An aspartate set among aromatic and aliphatic side chains marks a largely helical site on the target, a YCII-related domain-containing protein. The binder is a nanobody. Nothing here is measured: the structures are computed, and every effect on binding is a prediction drawn from them.

Target sequence: MEFVVFYTLREGADRARVLEVYPRHKAYYEAFRAHGGGLLALGPFQTPDPAASSMGLFSSREDAERFIADDPFVLEGLAEPRVLEWNAVRFT

Starting nanobody: QVQLQQSGGGLVQAGGSLRLSCAASGRTSDIRIIGWFRQAPGKEREFVGGIYKRYSITTYADSVRGRFTISRDDAKATVYLQMNSLKPEDTAVYYCATPVSRGGSLLNESFNIWGQGTQVTVSS

Modelled complex:
């Protein structure tokens, strides 16, 4: 069982604001992993999609919820997260 | 509710140091980040740096990186801005701020609780 977080940018969150906050977001996800957080992958989609602008992959719902609660993009009002449960079949 | 009370500041010679304090009261457990901002006369307010409670992550604007350090004292619910190697261009009113909810506003509007401001003046 994998846990996906989709992030949707809030109205008014333009590229300049995302780039301004990104260093704080990067410092946060690096610290989350360094403290044993189950973040497996994270990043924006190459082309924006109506479903989400970016996503993260987590090993547990607890880690997904913990991550989004203090994510600078969420705390500073740029992004709205939602957690999906993914019954993934891994081929490697 | 959350309230922020600032202290410190004043007049200092270029190259000098000052420490600003931002003491939180009320529902301090609701505070996830404290940001520092400054506004010089005739200029827009600019972000200086911030501290995120989880992992004590700090970040700084390029103009102050390496000179300013943010720390916290959880027992006193207080965040500090240590300003070293001060320059005349650091002269401004300094504010601490925090977002109370994650609301759907722009970054500038997400910081909705502000301290009263502290004047810092750096003479050449």
């Amino acid at each position: 069982m994998e846990f996906v977080v989709f992030y949707t940018l809030r109205e008014g969150a333009d590229r300049a604001r995302v780039l301004e906050v990104y260093p704080r977001h990067k410092a946060y996800y690096e610290a989350f992993r360094a403290h044993g957080g189950g973040l497996l992958a994270l990043g924006p989609f190459q082309t924006p999609d109506p479903a989400a602008s970016s996503m993260g992959l987590f090993s547990s719902r607890e880690d997904a919820e913990r991550f989004i609660a203090d994510d600078p993009f969420v705390l500073e009002g740029l992004a709205e997260p939602r957690v999906l449960e993914w019954n993934a079949v891994r081929f490697t | 509710q959350v309230q922020l009370q600032q202290s410190g500041g004043g007049l200092v010679q270029a190259g000098g140091s000052l420490r600003l304090s931002c003491a939180a009261s009320g529902r301090t457990s609701d505070i996830r980040i404290i940001g520092w901002f400054r506004q010089a006369p005739g200029k827009e307010r600019e972000f200086v740096g911030g501290i995120y409670k989880r992992y004590s992550i700090t970040t700084y604007a390029d103009s102050v990186r390496g000179r300013f350090t943010i720390s916290r004292d959880d027992a006193k619910a207080t965040v500090y801005l240590q300003m070293n190697s001060l320059k005349p261009e650091d002269t401004a009113v300094y504010y601490c701020a925090t977002p109370v909810s994650r609301g759907g506003s722009l970054l500038n509007e997400s910081f909705n609780i502000w301290g009263q401001g502290t004047q810092v003046t750096v003479s050449s």

Numbering runs sequentially along each chain, without an antibody scheme. The aspartate is target Asp70, which initially forms salt bridges with binder Arg32 in CDR1 and Arg54 in CDR2. Each variant is made from, and compared with, the baseline, meaning the best design so far.

## Variant 1: position 105

Is predicted binding better after p.Ser105Asp, or not? Binder Ser105, in CDR3, has no lasting contact with the target.

Result: Not. It is predicted to be worse, and the baseline stays. The variant cannot be placed reliably on the target. The added charge might disturb the loop, but no lost contact explains the decline.

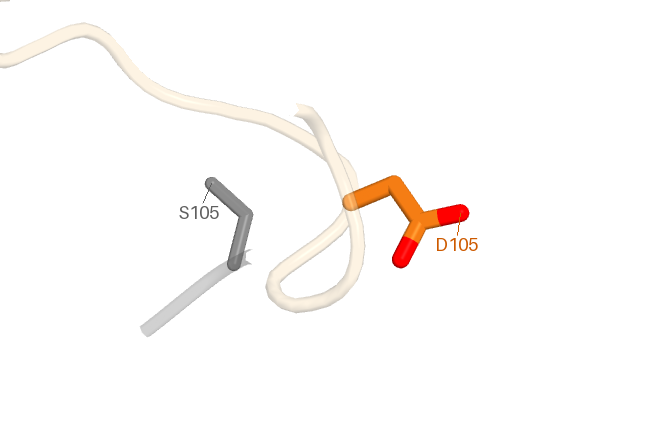
The p.Ser105Asp edit is laid onto the earlier pose, with the old side chain gray and the new one orange; target residues, blue in close-ups, are too distant to appear. Dashes in these pictures mark polar contacts in a single prediction; a bond that most other predictions lack is treated as absent in the text.

## Variant 2: position 109

Is modelled complex formation favored or disfavored by p.Glu109Tyr? Binder Glu109, also in CDR3, does not consistently touch the target.

Result: Strongly favored in the model, so this becomes the baseline. Tyr109 lies against target Leu75, Glu76 and Gly77, and the pose shifts. Binder Tyr52 adds packing against target Glu76 and binder Ile57 reaches target Arg24, while binder Arg54 and Ser110 stop packing against target Arg66 and Glu76, respectively. The ring probably helps by covering the leucine, and removing a negative charge near target Glu76 may contribute.

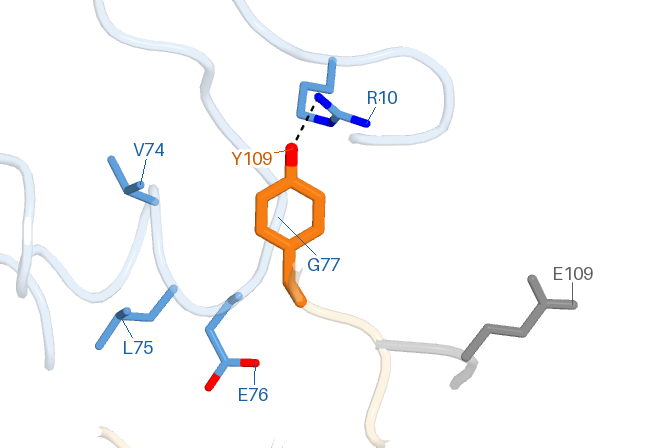
The p.Glu109Tyr edit is shown in the new pose with target Arg10, Val74, Leu75, Glu76 and Gly77.

## Variant 3: positions 32, 54, 59 and 107

Does p.Arg32Thr + p.Arg54Tyr + p.Thr59Ser + p.Leu107Val retain, exceed or fall short of the baseline's predicted binding? Both binder arginines form salt bridges with target Asp70, with Arg32 also touching target Leu75 and Arg54 target Tyr28. Binder Thr59 hydrogen-bonds to target Arg24, while binder Leu107 has no regular partner.

Result: It falls far short in the prediction, with no dependable pose. Removing both positive partners of target Asp70 is a plausible cause, though no edit can be singled out.

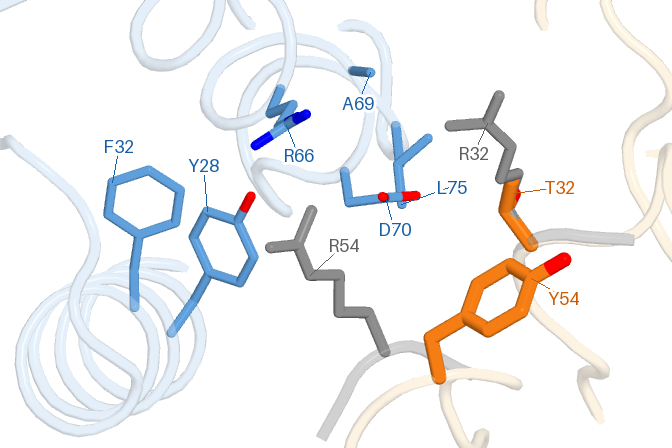
The p.Arg32Thr and p.Arg54Tyr edits are laid onto the earlier pose near target Tyr28, Arg66, Asp70 and Leu75.

## Variant 4: position 106

If we introduce p.Leu106Val, should we expect the binder to improve? Binder Leu106, in CDR3, makes no persistent target contact.

Result: No, expect a large decline. The model finds no convincing arrangement for the pair. Valine branches closer to the backbone and might alter the loop in this baseline, but the contacts offer no explanation.

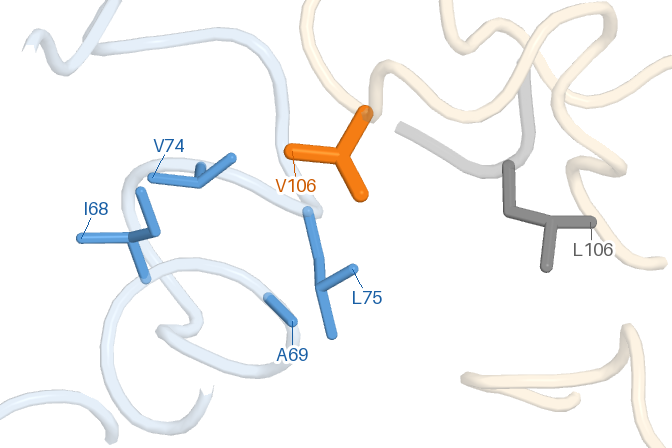
The p.Leu106Val edit is laid onto the earlier pose near target Ile68, Ala69, Val74 and Leu75.

## Variant 5: position 107

What does p.Leu107Ser do to predicted affinity? Binder Leu107 is another CDR3 residue without a stable target contact.

Result: It reduces predicted affinity. Ser107 finds no partner either, but the pose shifts and binder Ile57 loses contact with target Arg24. The effect therefore seems indirect, and may depend on the surrounding loop.

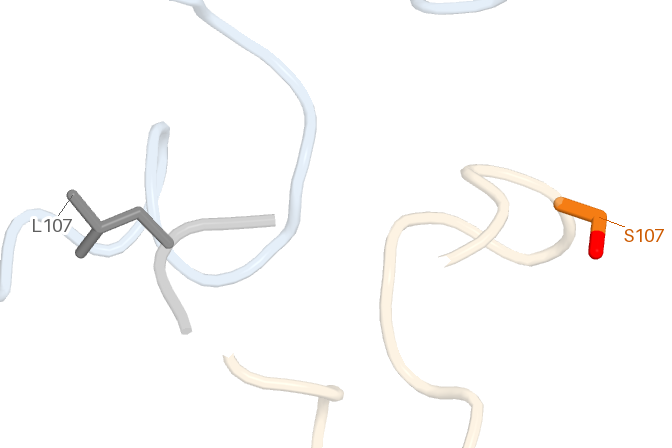
The p.Leu107Ser edit is shown in the new pose, with no target residue near enough to draw.

## Variant 6: position 55

Does p.Tyr55Thr strengthen the binder's modelled hold? Binder Tyr55, in CDR2, rests against target Tyr28, Ala31, Phe32 and His35.

Result: No, predicted binding gets much weaker, and the pose becomes uncertain. This stretch of target helix offers aromatic rings around a small alanine, a natural seat for another ring. Threonine is probably too short to fill it.

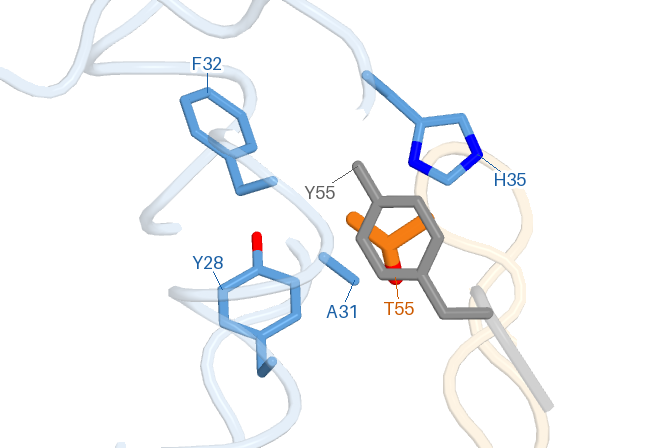
The p.Tyr55Thr edit is shown with target Tyr28, Ala31, Phe32 and His35.

## Variant 7: positions 52, 54, 55 and 59

Is predicted binding better after p.Tyr52Gln + p.Arg54Tyr + p.Tyr55Phe + p.Thr59Gln, or not? All lie in the binder's CDR2. Tyr52 hydrogen-bonds to target Arg24 and Glu76 and touches target Pro72 and Leu75. Binder Arg54 pairs with target Asp70, binder Tyr55 occupies the aromatic patch, and binder Thr59 bonds to target Arg24.

Result: Not. It is predicted to be far worse, without a trustworthy pose. Several polar interactions are disturbed together, so this does not show whether phenylalanine alone would serve at position 55.

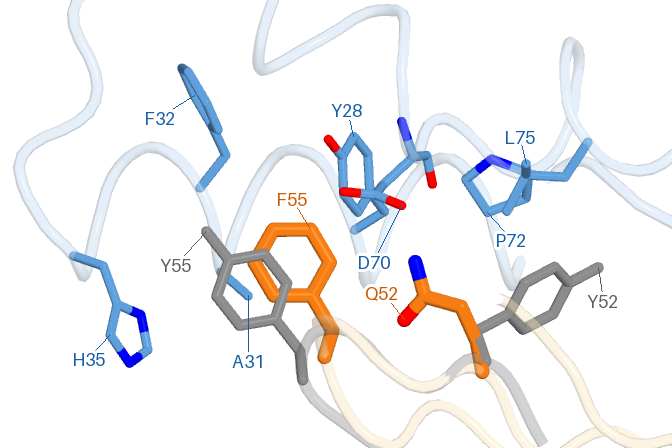
The p.Tyr52Gln and p.Tyr55Phe edits are laid onto the earlier pose near target Tyr28, Phe32, His35, Asp70 and Leu75.

## Variant 8: position 52

Is modelled complex formation favored or disfavored by p.Tyr52Asn? Binder Tyr52 combines hydrogen bonds to target Arg24 and Glu76 with packing against target Pro72 and Leu75.

Result: Strongly disfavored in the model, which settles on no clear pose. Asparagine can form hydrogen bonds, but it probably lacks the reach and ring surface useful here.

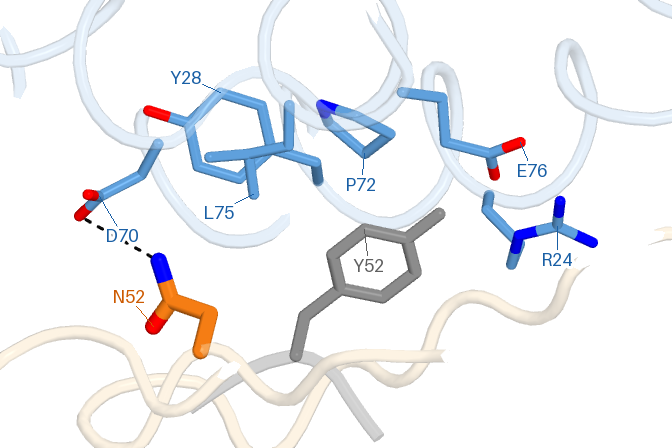
The p.Tyr52Asn edit is shown with target Arg24, Tyr28, Asp70, Pro72, Leu75 and Glu76.

## Variant 9: position 55

Does p.Tyr55Gly retain, exceed or fall short of the baseline's predicted binding? The binder's ring here covers target Tyr28, Ala31, Phe32 and His35.

Result: It falls far short in the prediction, and its placement is unreliable. Glycine has no side chain to cover the patch and may also loosen CDR2. As with threonine, the missing ring is the likely cost.

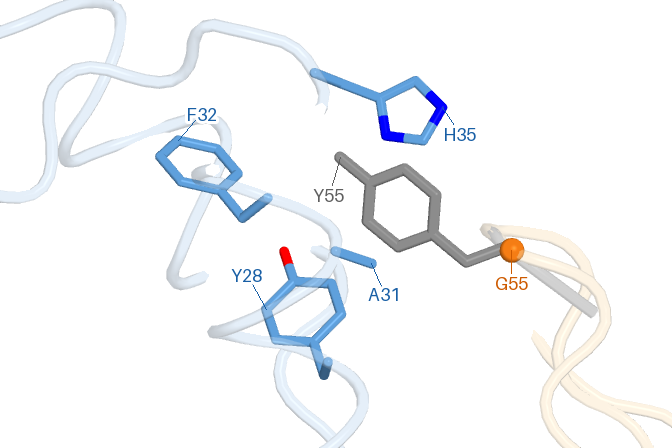
The p.Tyr55Gly edit is laid onto the earlier pose beside target Tyr28, Ala31, Phe32 and His35.

## Variant 10: positions 33, 54, 107 and 109

If we introduce p.Ile33Tyr + p.Arg54Tyr + p.Leu107Ile + p.Tyr109Pro, should we expect improvement? Binder Ile33, in CDR1, only grazes target Glu76. Binder Arg54 meets target Tyr28 and Asp70, binder Leu107 has no fixed partner, and binder Tyr109 covers target Leu75, Glu76 and Gly77.

Result: No, expect a large decline, with no well-defined complex. Losing a salt bridge and the helpful ring at 109 could both matter, as could proline's constraint on the backbone. Their shares cannot be separated.

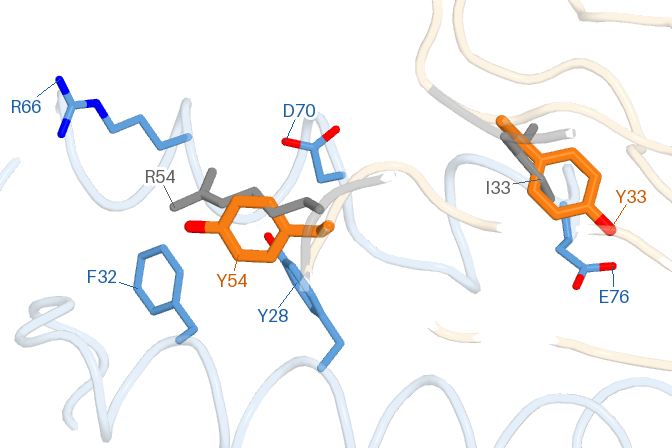
The p.Arg54Tyr and p.Ile33Tyr edits are shown with target Tyr28, Phe32, Arg66, Asp70 and Glu76.

## Variant 11: position 107

What does p.Leu107Val do to predicted affinity? Binder Leu107 does not regularly engage the target.

Result: It leaves predicted affinity about the same, and the baseline stays. Val107 also lacks a steady partner, and may preserve enough nonpolar bulk for this version of the loop. That points to the other edits as the likelier source of variant 3's decline.

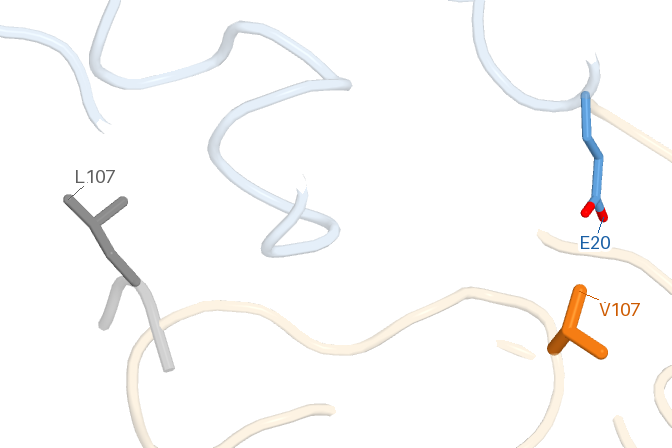
The p.Leu107Val edit is shown in the new pose near target Glu20.

## Variant 12: position 52

Does p.Tyr52Lys strengthen the modelled hold? Binder Tyr52 lies against target Pro72 and Leu75 while bonding to target Arg24 and Glu76.

Result: No, predicted binding gets much weaker, and no credible pose emerges. Although acidic target residues are nearby, so is target Arg24, and a flexible charged chain is probably a poor substitute for a flat ring.

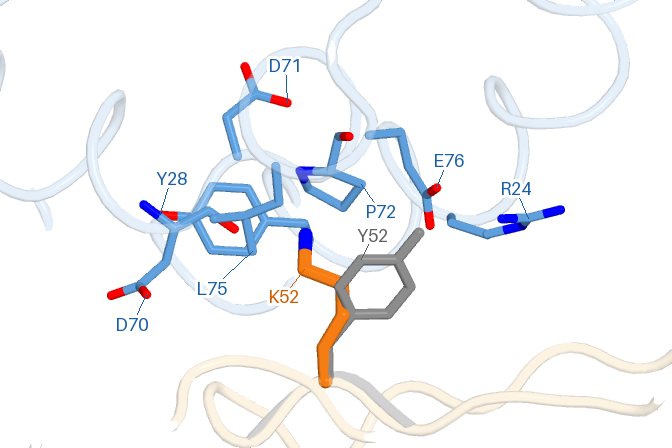
The p.Tyr52Lys edit is laid onto the earlier pose near target Arg24, Asp70, Pro72, Leu75 and Glu76.

## Variant 13: position 59

Is predicted binding better after p.Thr59Arg, or not? Binder Thr59 sits against target Arg24 and hydrogen-bonds to it.

Result: Not. It is predicted to be far worse, with the binder's position unresolved. A long cation beside target Arg24 probably brings both crowding and charge repulsion.

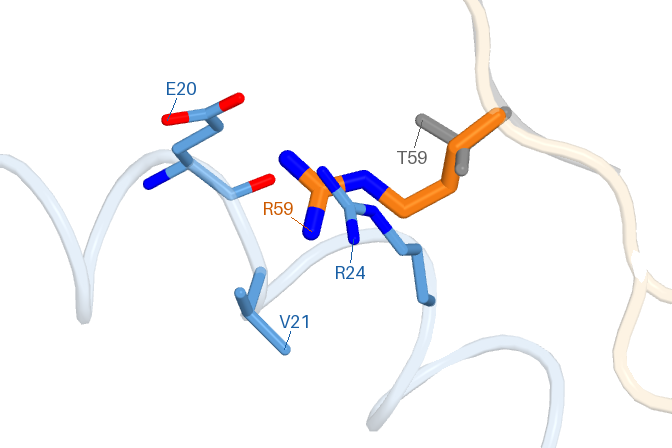
The p.Thr59Arg edit is laid onto the earlier pose near target Glu20, Val21 and Arg24.

## Variant 14: positions 33, 52, 106 and 107

Is modelled complex formation favored or disfavored by p.Ile33Leu + p.Tyr52His + p.Leu106Val + p.Leu107Ser? Binder Ile33 brushes target Glu76, and binder Tyr52 contacts target Arg24, Pro72, Leu75 and Glu76. Neither binder leucine has a lasting target contact.

Result: Favored in the model, and all four edits enter the baseline. The binder adopts a different pose. Leu33 lies against target Asp70 and Leu75, while His52 meets target Tyr28 and hydrogen-bonds to target Asp70. Binder Val106 and Ser107 still have no regular partners.

Histidine keeps a ring, unlike the other replacements at 52, and may suit this mixed aromatic and acidic spot. No single edit can take the credit, however. The edits at 106 and 107 each hurt alone, so their effects seem to depend on context or to be outweighed here.

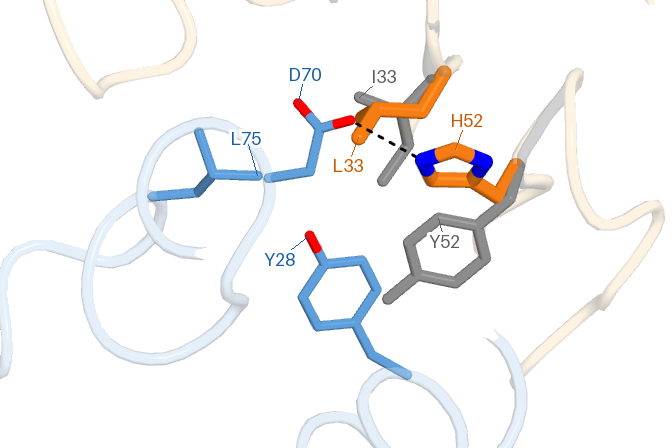
The p.Tyr52His and p.Ile33Leu edits are shown in the new pose with target Tyr28, Asp70 and Leu75.

## Variant 15: position 32

Does p.Arg32Lys retain, exceed or fall short of the baseline's predicted binding? Binder Arg32 leans against target Asp70 and forms a salt bridge with it.

Result: It falls far short in the prediction, with no secure pose. Lysine preserves the charge, so arginine's longer reach and flat, hydrogen-bonding tip probably matter too.

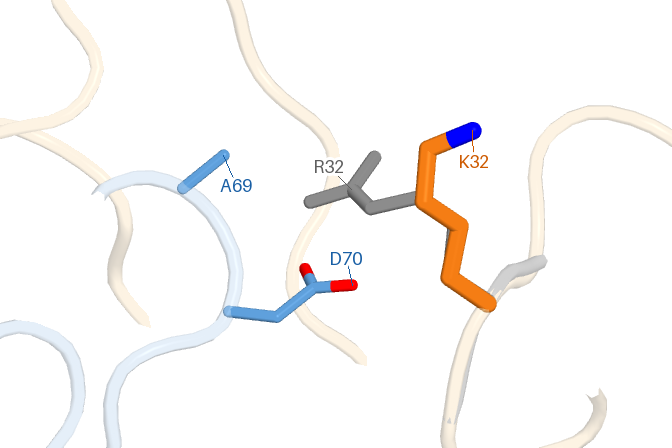
The p.Arg32Lys edit is laid onto the earlier pose near target Ala69 and Asp70.

## Variant 16: position 111

If we introduce p.Phe111Tyr, should we expect improvement? Binder Phe111, in CDR3, rests on target Leu75.

Result: Yes, improvement is expected, and this becomes the baseline. Tyr111 keeps the same contact. Its hydroxyl may suit a partly exposed edge, but no new interaction accounts for the gain.

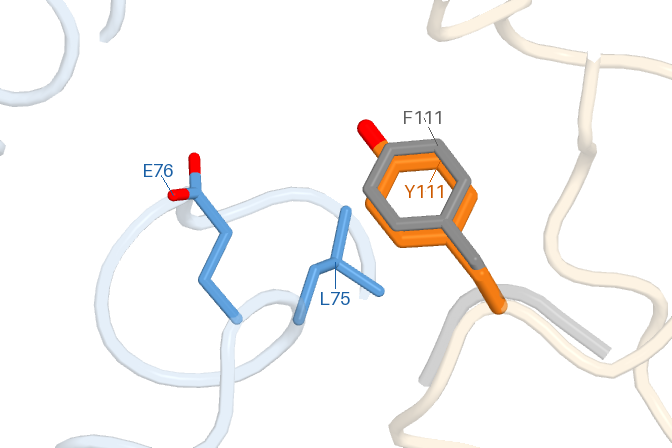
The p.Phe111Tyr edit is shown with target Leu75 and Glu76.

## Variant 17: positions 54, 55, 59 and 111

What does p.Arg54Ser + p.Tyr55Asp + p.Thr59Met + p.Tyr111Ser do to predicted affinity? Binder Arg54 now sits near the like charge of target Arg66, and binder Tyr55 still occupies the aromatic patch. Binder Thr59 touches target Arg24, and binder Tyr111 touches target Leu75.

Result: It greatly reduces predicted affinity and leaves the pose in doubt. Any relief of repulsion at 54 is probably outweighed by losing the rings, though the edits are not isolated.

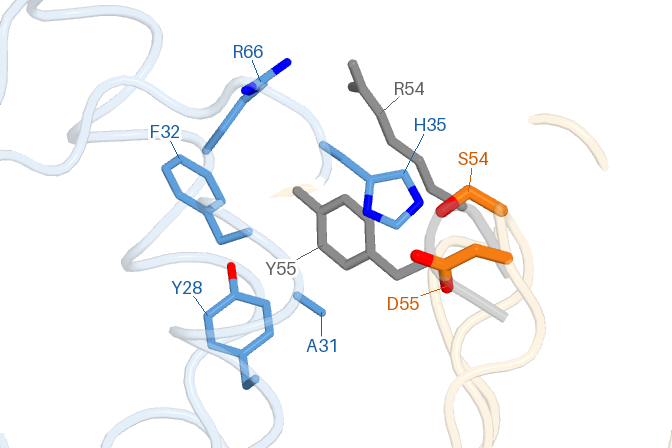
The p.Tyr55Asp and p.Arg54Ser edits are laid onto the earlier pose near target Tyr28, Ala31, Phe32, His35 and Arg66.

## What this target wants

The best design is variant 16, carrying p.Ile33Leu + p.Tyr52His + p.Leu106Val + p.Leu107Ser + p.Glu109Tyr + p.Phe111Tyr. Its interface is confidently modelled, and its predicted binding is far better than at the start.

Final nanobody: QVQLQQSGGGLVQAGGSLRLSCAASGRTSDIRLIGWFRQAPGKEREFVGGIHKRYSITTYADSVRGRFTISRDDAKATVYLQMNSLKPEDTAVYYCATPVSRGGSVSNYSYNIWGQGTQVTVSS

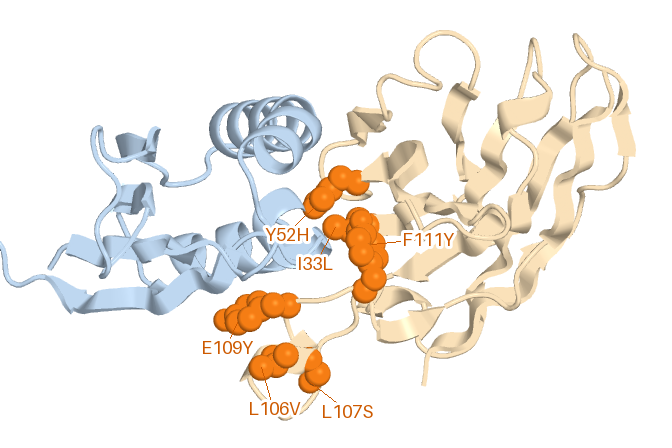
The final complex shows the target in pale blue and the binder in pale orange, with side chains changed from the start as orange spheres.

The predictions favor arginine at binder position 32 to pair with target Asp70, and tyrosine at 55 to cover target Tyr28, Ala31, Phe32 and His35. Position 52 appears to need a ring capable of hydrogen bonding, which in the final pose is histidine bonded to target Asp70.

Target Leu75 draws nonpolar surface from binder Leu33, Pro99 and Tyr111. Tyrosine is also favored at binder position 109, where it ends up against target Ile68 and Ala69. Binder Thr59 and framework Phe47 meet target Arg24, and a small, uncharged side chain looks safest at 59.

The predictions argue against lysine at binder positions 32 or 52, arginine at 59, aspartate at 105, and losing the ring at 52 or 55. Binder Arg54 is never changed alone, so its value remains open. Edits at 106 and 107 call for caution, since they can alter predicted binding without steadily touching the target.